Side-chain swaps in an antibody against SH3 domain-binding glutamic acid-rich-like protein 3

The target was SH3 domain-binding glutamic acid-rich-like protein 3, from Teleostei: MAILRHFPLKQQQSQIFSFLDSKKIKYQAVDITQGPSGKEEMRKKAGNPTALPPQIFNGDKYCGDFSAFYEAVEAGKGEAFFKL

The starting antibody Fv, with its heavy chain (HC) and light chain (LC) each numbered sequentially, was: VH: EVQLVQSGAEVKKPGASVKVSCKASGYTFTTHAMHWVRQAPGQGLEWIGYIRPWDGKTTYRRKFQGRVTMTADTSTSTVYMELSSLRSEDTAVYYCARRLSELNFKDGLVYWGQGTLVTVSS VL: DVQVTQSPSSLSASVGDRVTITCRSSQSVNSSDDGNTISWYLHKPGKAPQLLIYEISKRASGVPDRFSGSGSGTDFTLTISSLQPEDFATYYCQQRYSRFYTFGQGTKVEIK

Modelled complex:
Amino acid sequence: MAILRHFPLKQQQSQIFSFLDSKKIKYQAVDITQGPSGKEEMRKKAGNPTALPPQIFNGDKYCGDFSAFYEAVEAGKGEAFFKL
Amino acid sequence: EVQLVQSGAEVKKPGASVKVSCKASGYTFTTHAMHWVRQAPGQGLEWIGYIRPWDGKTTYRRKFQGRVTMTADTSTSTVYMELSSLRSEDTAVYYCARRLSELNFKDGLVYWGQGTLVTVSS
Amino acid sequence: DVQVTQSPSSLSASVGDRVTITCRSSQSVNSSDDGNTISWYLHKPGKAPQLLIYEISKRASGVPDRFSGSGSGTDFTLTISSLQPEDFATYYCQQRYSRFYTFGQGTKVEIK
């Protein structure tokens, strides 16, 4: 199951959601504004103190950000990006 | 409504460079790659490459690698294509273009700029 | 590099004719995940190209029913079932393979 750590209403995040829906991949969208340290936890899990949402994980595995997602899908490797 | 408005015609000498602009409106600029396509007189359409405005990364057809540079200015929603070491064969109309949706990579190029004529002559 | 070849290079036809243009690629479209596909464009002098068909057989918005696309593997066809006066133009197939786009050389459809 993919986990997206995101801000609401961002266009790039919608592209990730639509890709996951089109492939019928289950995911959890975790709003980083819903909790006392959501952004800091996202950055710690991504291993990047300046990371910006969205950040994509499969359980504990870091998959990447929007740019990494897009690069993988452009190359025909979209499902592999999510480390399913 | 999505609009792509390009800079005006250019006349250049062989060996010079040209920089064509494409100003986007009617959508969130950073959500779609911008492609460039040209047509030389009497020739077919030729894809040059694209830029991703959200991270500045580019992909160029091998023929243009080393001569083309694409950049994006998110503050003005404008993409630039610069072609260097111009030759007479580079005389063409240059178009910027965008896919309908970045969600479906099988979508075609549906939004096009009006074209910019670049003439390379002695 | 992907090579895309159209046939014929030009043709003469009359209003009402059925027109068929073929496209052959050096790279098969048989991968579901790489975004590999075929699109068709119409281009008239002094105008921007117009998308007609994407994803092999899907008509773009506003494109009349007389345009249809078909094919698989390396061989693809654009058909105009009944040619209209506004259809005299140059037609291009285009393959996307991975992240690269390649146009065919074009097919000019002229008034007989």

The structures and binding outcomes here were all computed, with no experimental measurements behind them.

The starting design served as the first template, and the first mutant changed HC Arg52 to Ile in CDR-H2. The arginine had rested against target Tyr70 and formed a salt bridge with Glu71. Predicted recognition of the target was poorer. The isoleucine could not be placed reliably, but losing the charge that paired with Glu71 was a plausible cause.

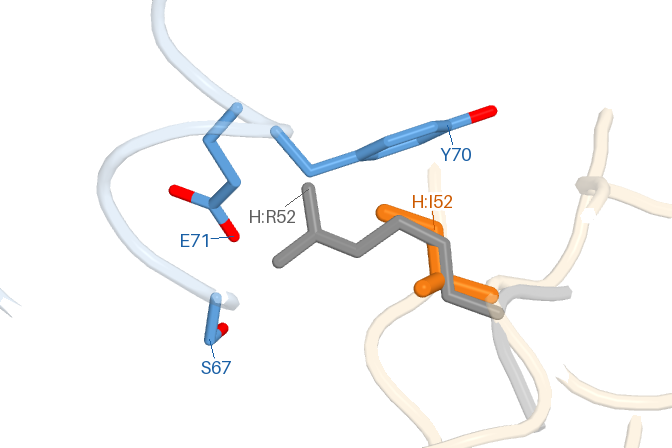
HC Arg52 to Ile, with the old side chain gray, the new one orange, and target Ser67, Tyr70 and Glu71 blue. Each close-up shows one of several predicted models, with close polar atoms joined by dashes; only those that persist from model to model count as bonds in the text.

In CDR-H3, HC Phe105 to His replaced a ring that lay against target Tyr70, Val73 and Glu74. This mutant was modelled as roughly equivalent to the template, which stayed unchanged. Histidine made no consistent contact, and HC Tyr50 and LC Arg99 lost their packing against Glu74, so the contacts did not explain the tolerance.

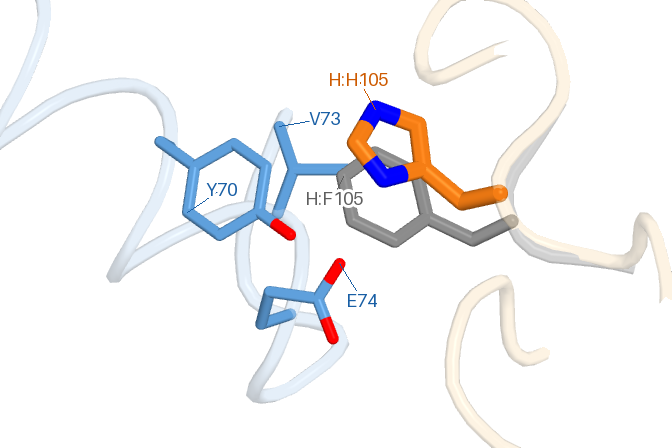
HC Phe105 to His, beside target Tyr70, Val73 and Glu74.

LC Arg96 to Lys, in CDR-L3, altered a residue that hydrogen-bonded to the backbone of target Glu74. Predicted engagement intensified, and this mutant became the template. Lysine formed a salt bridge with the Glu74 side chain, while HC Tyr50 stopped packing there. The shorter residue may have placed its charge better against the carboxylate.

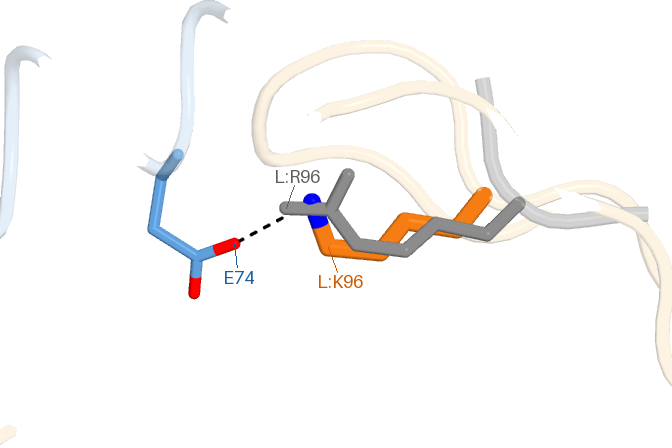
LC Arg96 to Lys, beside target Glu74.

Next came HC Thr31 to Asn in CDR-H1, where threonine touched target Gln11. The swap was predicted to help binding and was carried forward. Asparagine touched the same glutamine, leaving no obvious explanation, although its amide may have suited this polar patch.

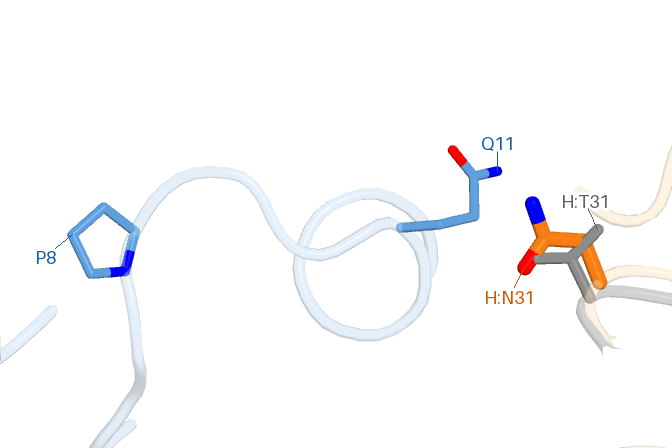
HC Thr31 to Asn, with target Pro8 and Gln11.

HC Arg99 to Tyr changed a CDR-H3 residue that hydrogen-bonded to target Tyr70 and formed a salt bridge with Glu74. This mutant was expected to bind far less avidly than the template. No dependable pose emerged, but a neutral tyrosine could not have preserved the salt bridge, which probably mattered.

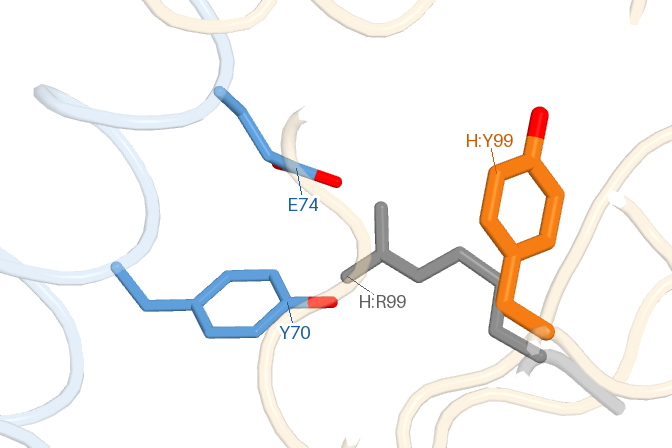
HC Arg99 to Tyr, with target Tyr70 and Glu74.

HC Phe105 to Leu revisited the ring lying against target Tyr70, Val73 and Glu74. The computed effect was a large reduction in engagement. Leucine reached only Val73. Since histidine had been tolerated without steady contacts, a flat aromatic shape may have mattered more here than hydrophobicity alone.

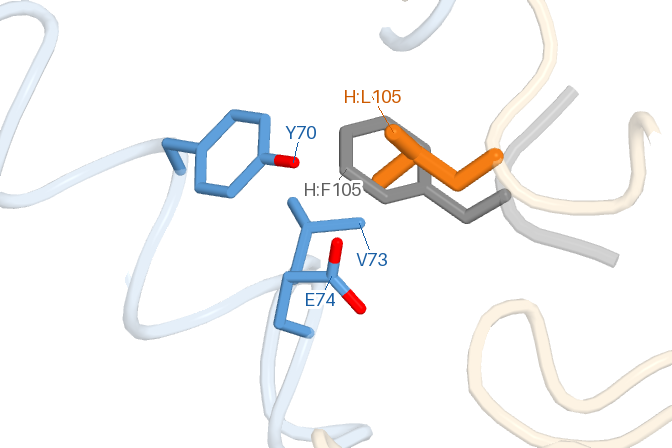
HC Phe105 to Leu, with target Tyr70, Val73 and Glu74.

HC Arg99 to Glu reversed the charge of the residue bonded to target Tyr70 and Glu74. Predicted recognition was far poorer. The mutant had no trustworthy pose, though an acid would probably have repelled Glu74. Together with the tyrosine result, this suggested a need for arginine's positive charge.

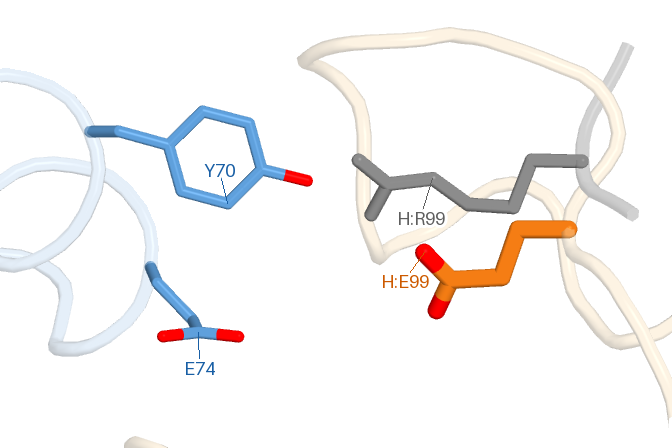
HC Arg99 to Glu, beside target Tyr70 and Glu74.

In CDR-L3, LC Ser98 to His enlarged a residue that only grazed target Glu74 and Ala75. In the predictions it behaved much like the template, and it was not kept. Histidine settled against target Ala75 and Gly76, and HC Asp55 gained packing against target Ser67. Apparently these extra contacts added little.

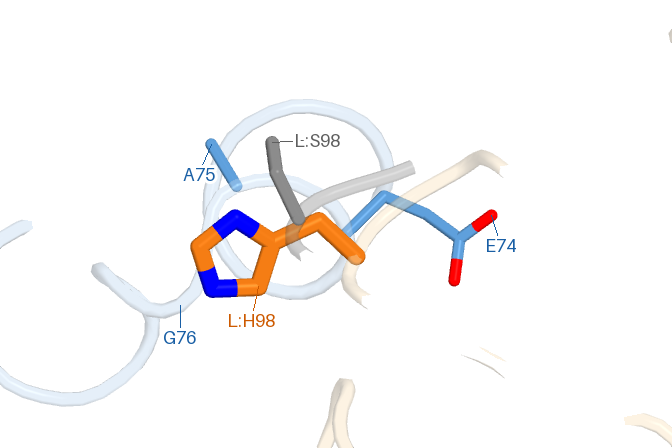
LC Ser98 to His, near target Glu74, Ala75 and Gly76.

HC Leu103 to Trp, in CDR-H3, replaced a side chain resting on target Gln15. Modelled engagement faded sharply. The new contacts could not be assigned with confidence, but the bulky indole may have been hard to fit against the target's helix.

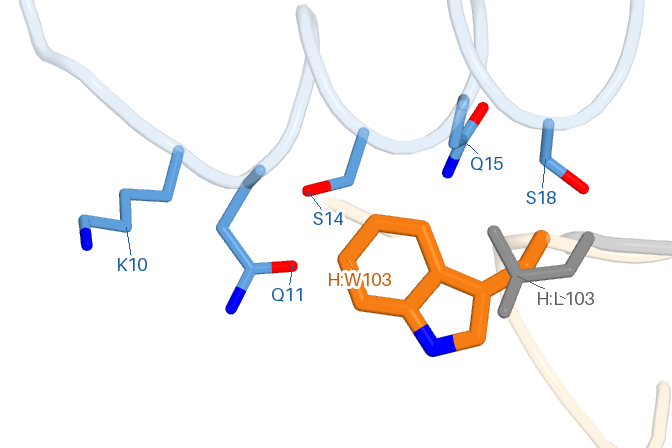
HC Leu103 to Trp, with target Lys10, Gln11, Ser14, Gln15 and Ser18.

HC Trp54 to Phe trimmed the CDR-H2 ring that leaned on target Phe66 and Tyr70. The swap was predicted to be about neutral for binding, and the template kept tryptophan. Phenylalanine held both contacts, suggesting that a single ring sufficed. Elsewhere, gains and losses may have cancelled: HC Arg99 and Glu102 lost their hydrogen bonds to target Tyr70, for example, while HC Glu102 gained one to target Gln15 and HC Leu103 reached target Phe69.

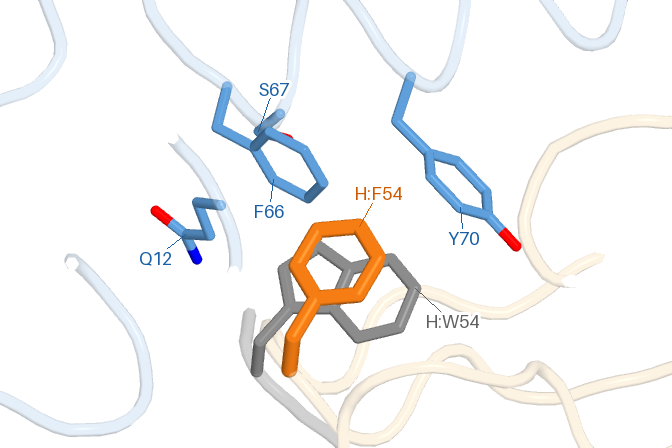
HC Trp54 to Phe, with target Gln12, Phe66, Ser67 and Tyr70.

HC Glu102 to Asp shortened a CDR-H3 residue that both touched and hydrogen-bonded to target Tyr70. The mutant was expected to bind less avidly than the template. Aspartate lay against target Gln11 and Gln15 instead, perhaps leaving a charge at the interface with no hydrogen bond to compensate.

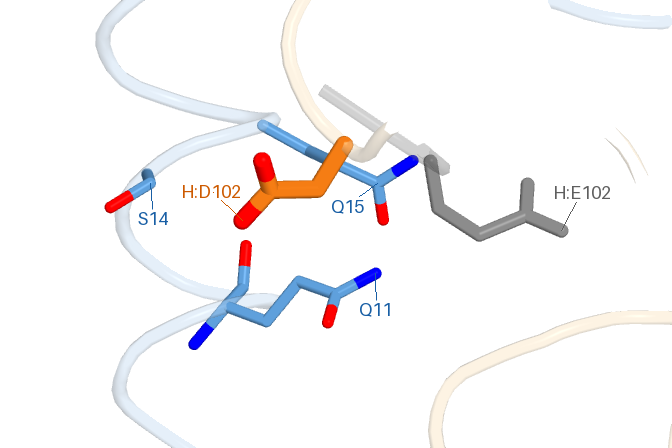
HC Glu102 to Asp, with the old binder overlaid on the new pose, near target Gln11, Ser14 and Gln15.

In CDR-L1, LC Asp34 to Trp replaced the salt-bridge partner of target Lys23. The effect on computed engagement was a reduction. Tryptophan spread across target Phe19, Lys23 and Val73, but the added surface apparently did not repay the lost charge pair.

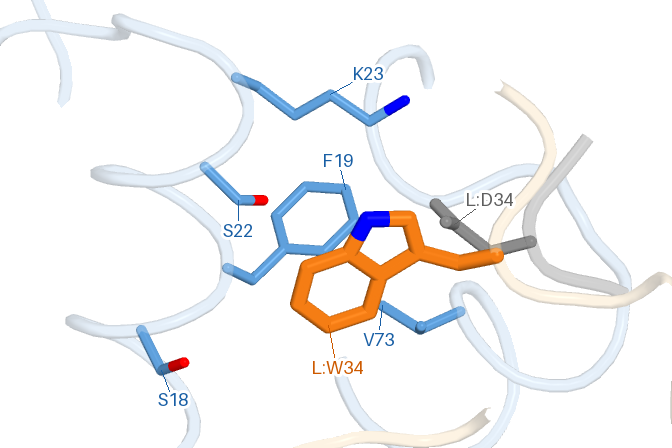
LC Asp34 to Trp, with target Ser18, Phe19, Ser22, Lys23 and Val73.

HC Glu102 to Pro returned to the glutamate that touched and hydrogen-bonded to target Tyr70. Predicted recognition was better, and this mutant became the template. Proline only brushed target Gln15 and Tyr70, but contacts shifted around it. HC Asn31 traded target Gln11 for a hydrogen bond to Gln15, HC Arg52 took over from HC Asp55 in bonding to target Ser67, and HC Leu103 reached target Phe69. LC Lys96 lost its salt bridge to target Glu74. Proline may have helped by stiffening the loop and removing a charge that aspartate had retained.

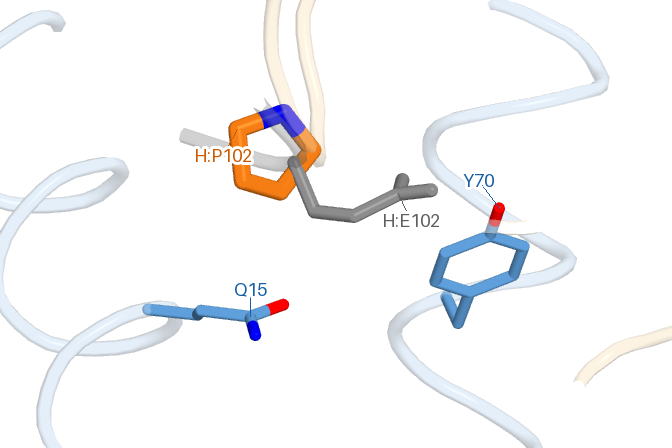
HC Glu102 to Pro, beside target Gln15 and Tyr70.

HC Leu103 to Arg changed a residue that now nestled among target Gln15, Phe69 and Tyr70. The mutant was modelled as a severely compromised binder. Arginine hydrogen-bonded to target Ser14 and lay along Gln15 and Ser18, leaving both rings, while HC Asn31 and Arg52 lost their new hydrogen bonds. Taken with the tryptophan result, this suggested a site suited to a medium-sized hydrophobic residue.

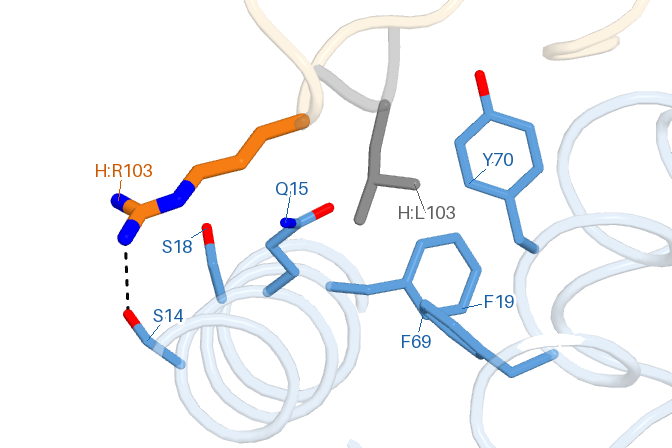
HC Leu103 to Arg, with target Ser14, Gln15, Ser18, Phe19, Phe69 and Tyr70.

HC Arg52 to Phe replaced the arginine that by then hydrogen-bonded to target Ser67, rested on Tyr70 and paired with Glu71. This mutant was expected to bind far less avidly than the template. Its pose was uncertain, but like isoleucine, phenylalanine offered neither charge nor side-chain hydrogen bonds, which probably explained the drop.

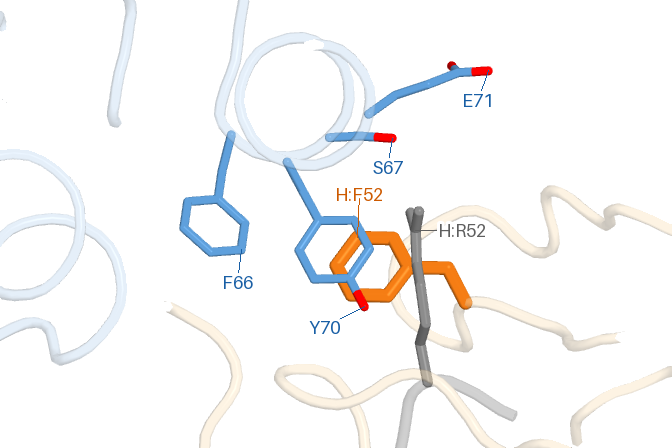
HC Arg52 to Phe, with target Phe66, Ser67, Tyr70 and Glu71.

HC Val110 to Thr altered a CDR-H3 residue with no lasting contact to the target. Predicted engagement was comparable to the template's, and valine stayed. Threonine made no steady contact either, so this similarly shaped residue probably left the interface undisturbed.

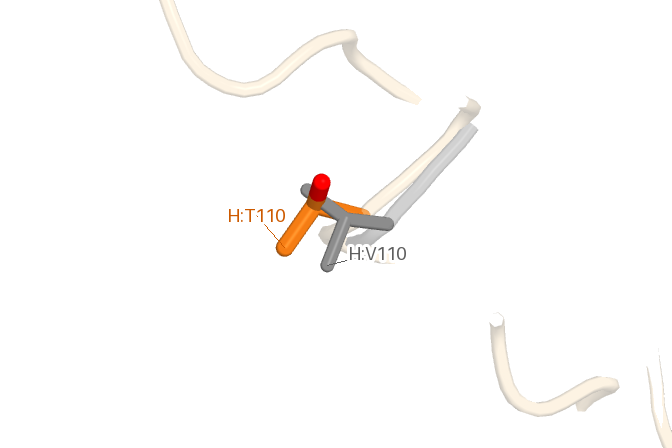
HC Val110 to Thr, with no target residue near enough to show.

The best design therefore combined LC Arg96 to Lys, HC Thr31 to Asn and HC Glu102 to Pro. It was predicted to bind far better than the start, with moderate confidence in its modelled interface.

Its sequence was: VH: EVQLVQSGAEVKKPGASVKVSCKASGYTFTNHAMHWVRQAPGQGLEWIGYIRPWDGKTTYRRKFQGRVTMTADTSTSTVYMELSSLRSEDTAVYYCARRLSPLNFKDGLVYWGQGTLVTVSS VL: DVQVTQSPSSLSASVGDRVTITCRSSQSVNSSDDGNTISWYLHKPGKAPQLLIYEISKRASGVPDRFSGSGSGTDFTLTISSLQPEDFATYYCQQKYSRFYTFGQGTKVEIK

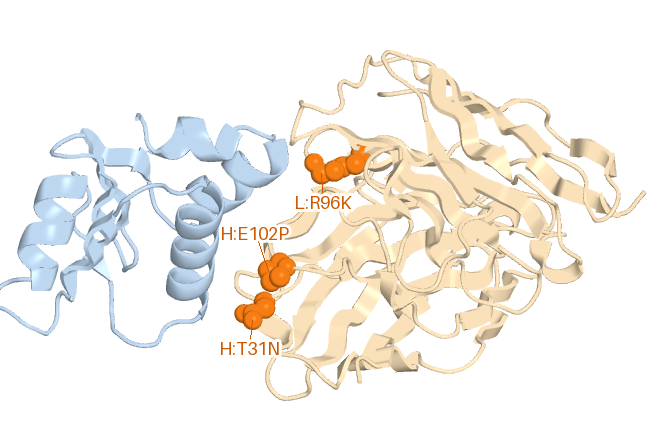
The whole final complex, with the target pale blue, the binder pale orange, and side chains that differ from the start as orange spheres.

Overall, the predictions favored positive charge facing the acids of the target helix around Tyr70: arginine at HC 52 for Glu71, and lysine over arginine at LC 96, which ended up bonded to the Glu74 backbone. They also favored arginine at HC 99, although its earlier contacts were not evident in the final model. Around the same helix they preferred aromatic rings at HC 54 and HC 105, and leucine at HC 103 among target Gln15, Phe69 and Tyr70. Asparagine at HC 31 near target Gln15, aspartate at LC 34 opposite target Lys23, and proline at HC 102 completed the set.

The predictions argued against replacing the HC 52, HC 99 or LC 34 charges with hydrophobic or aromatic residues, and against glutamate at HC 99, aspartate at HC 102, bulky or charged residues at HC 103, and leucine at HC 105. Matching charge and shape appeared to count for more than simply touching more of the target.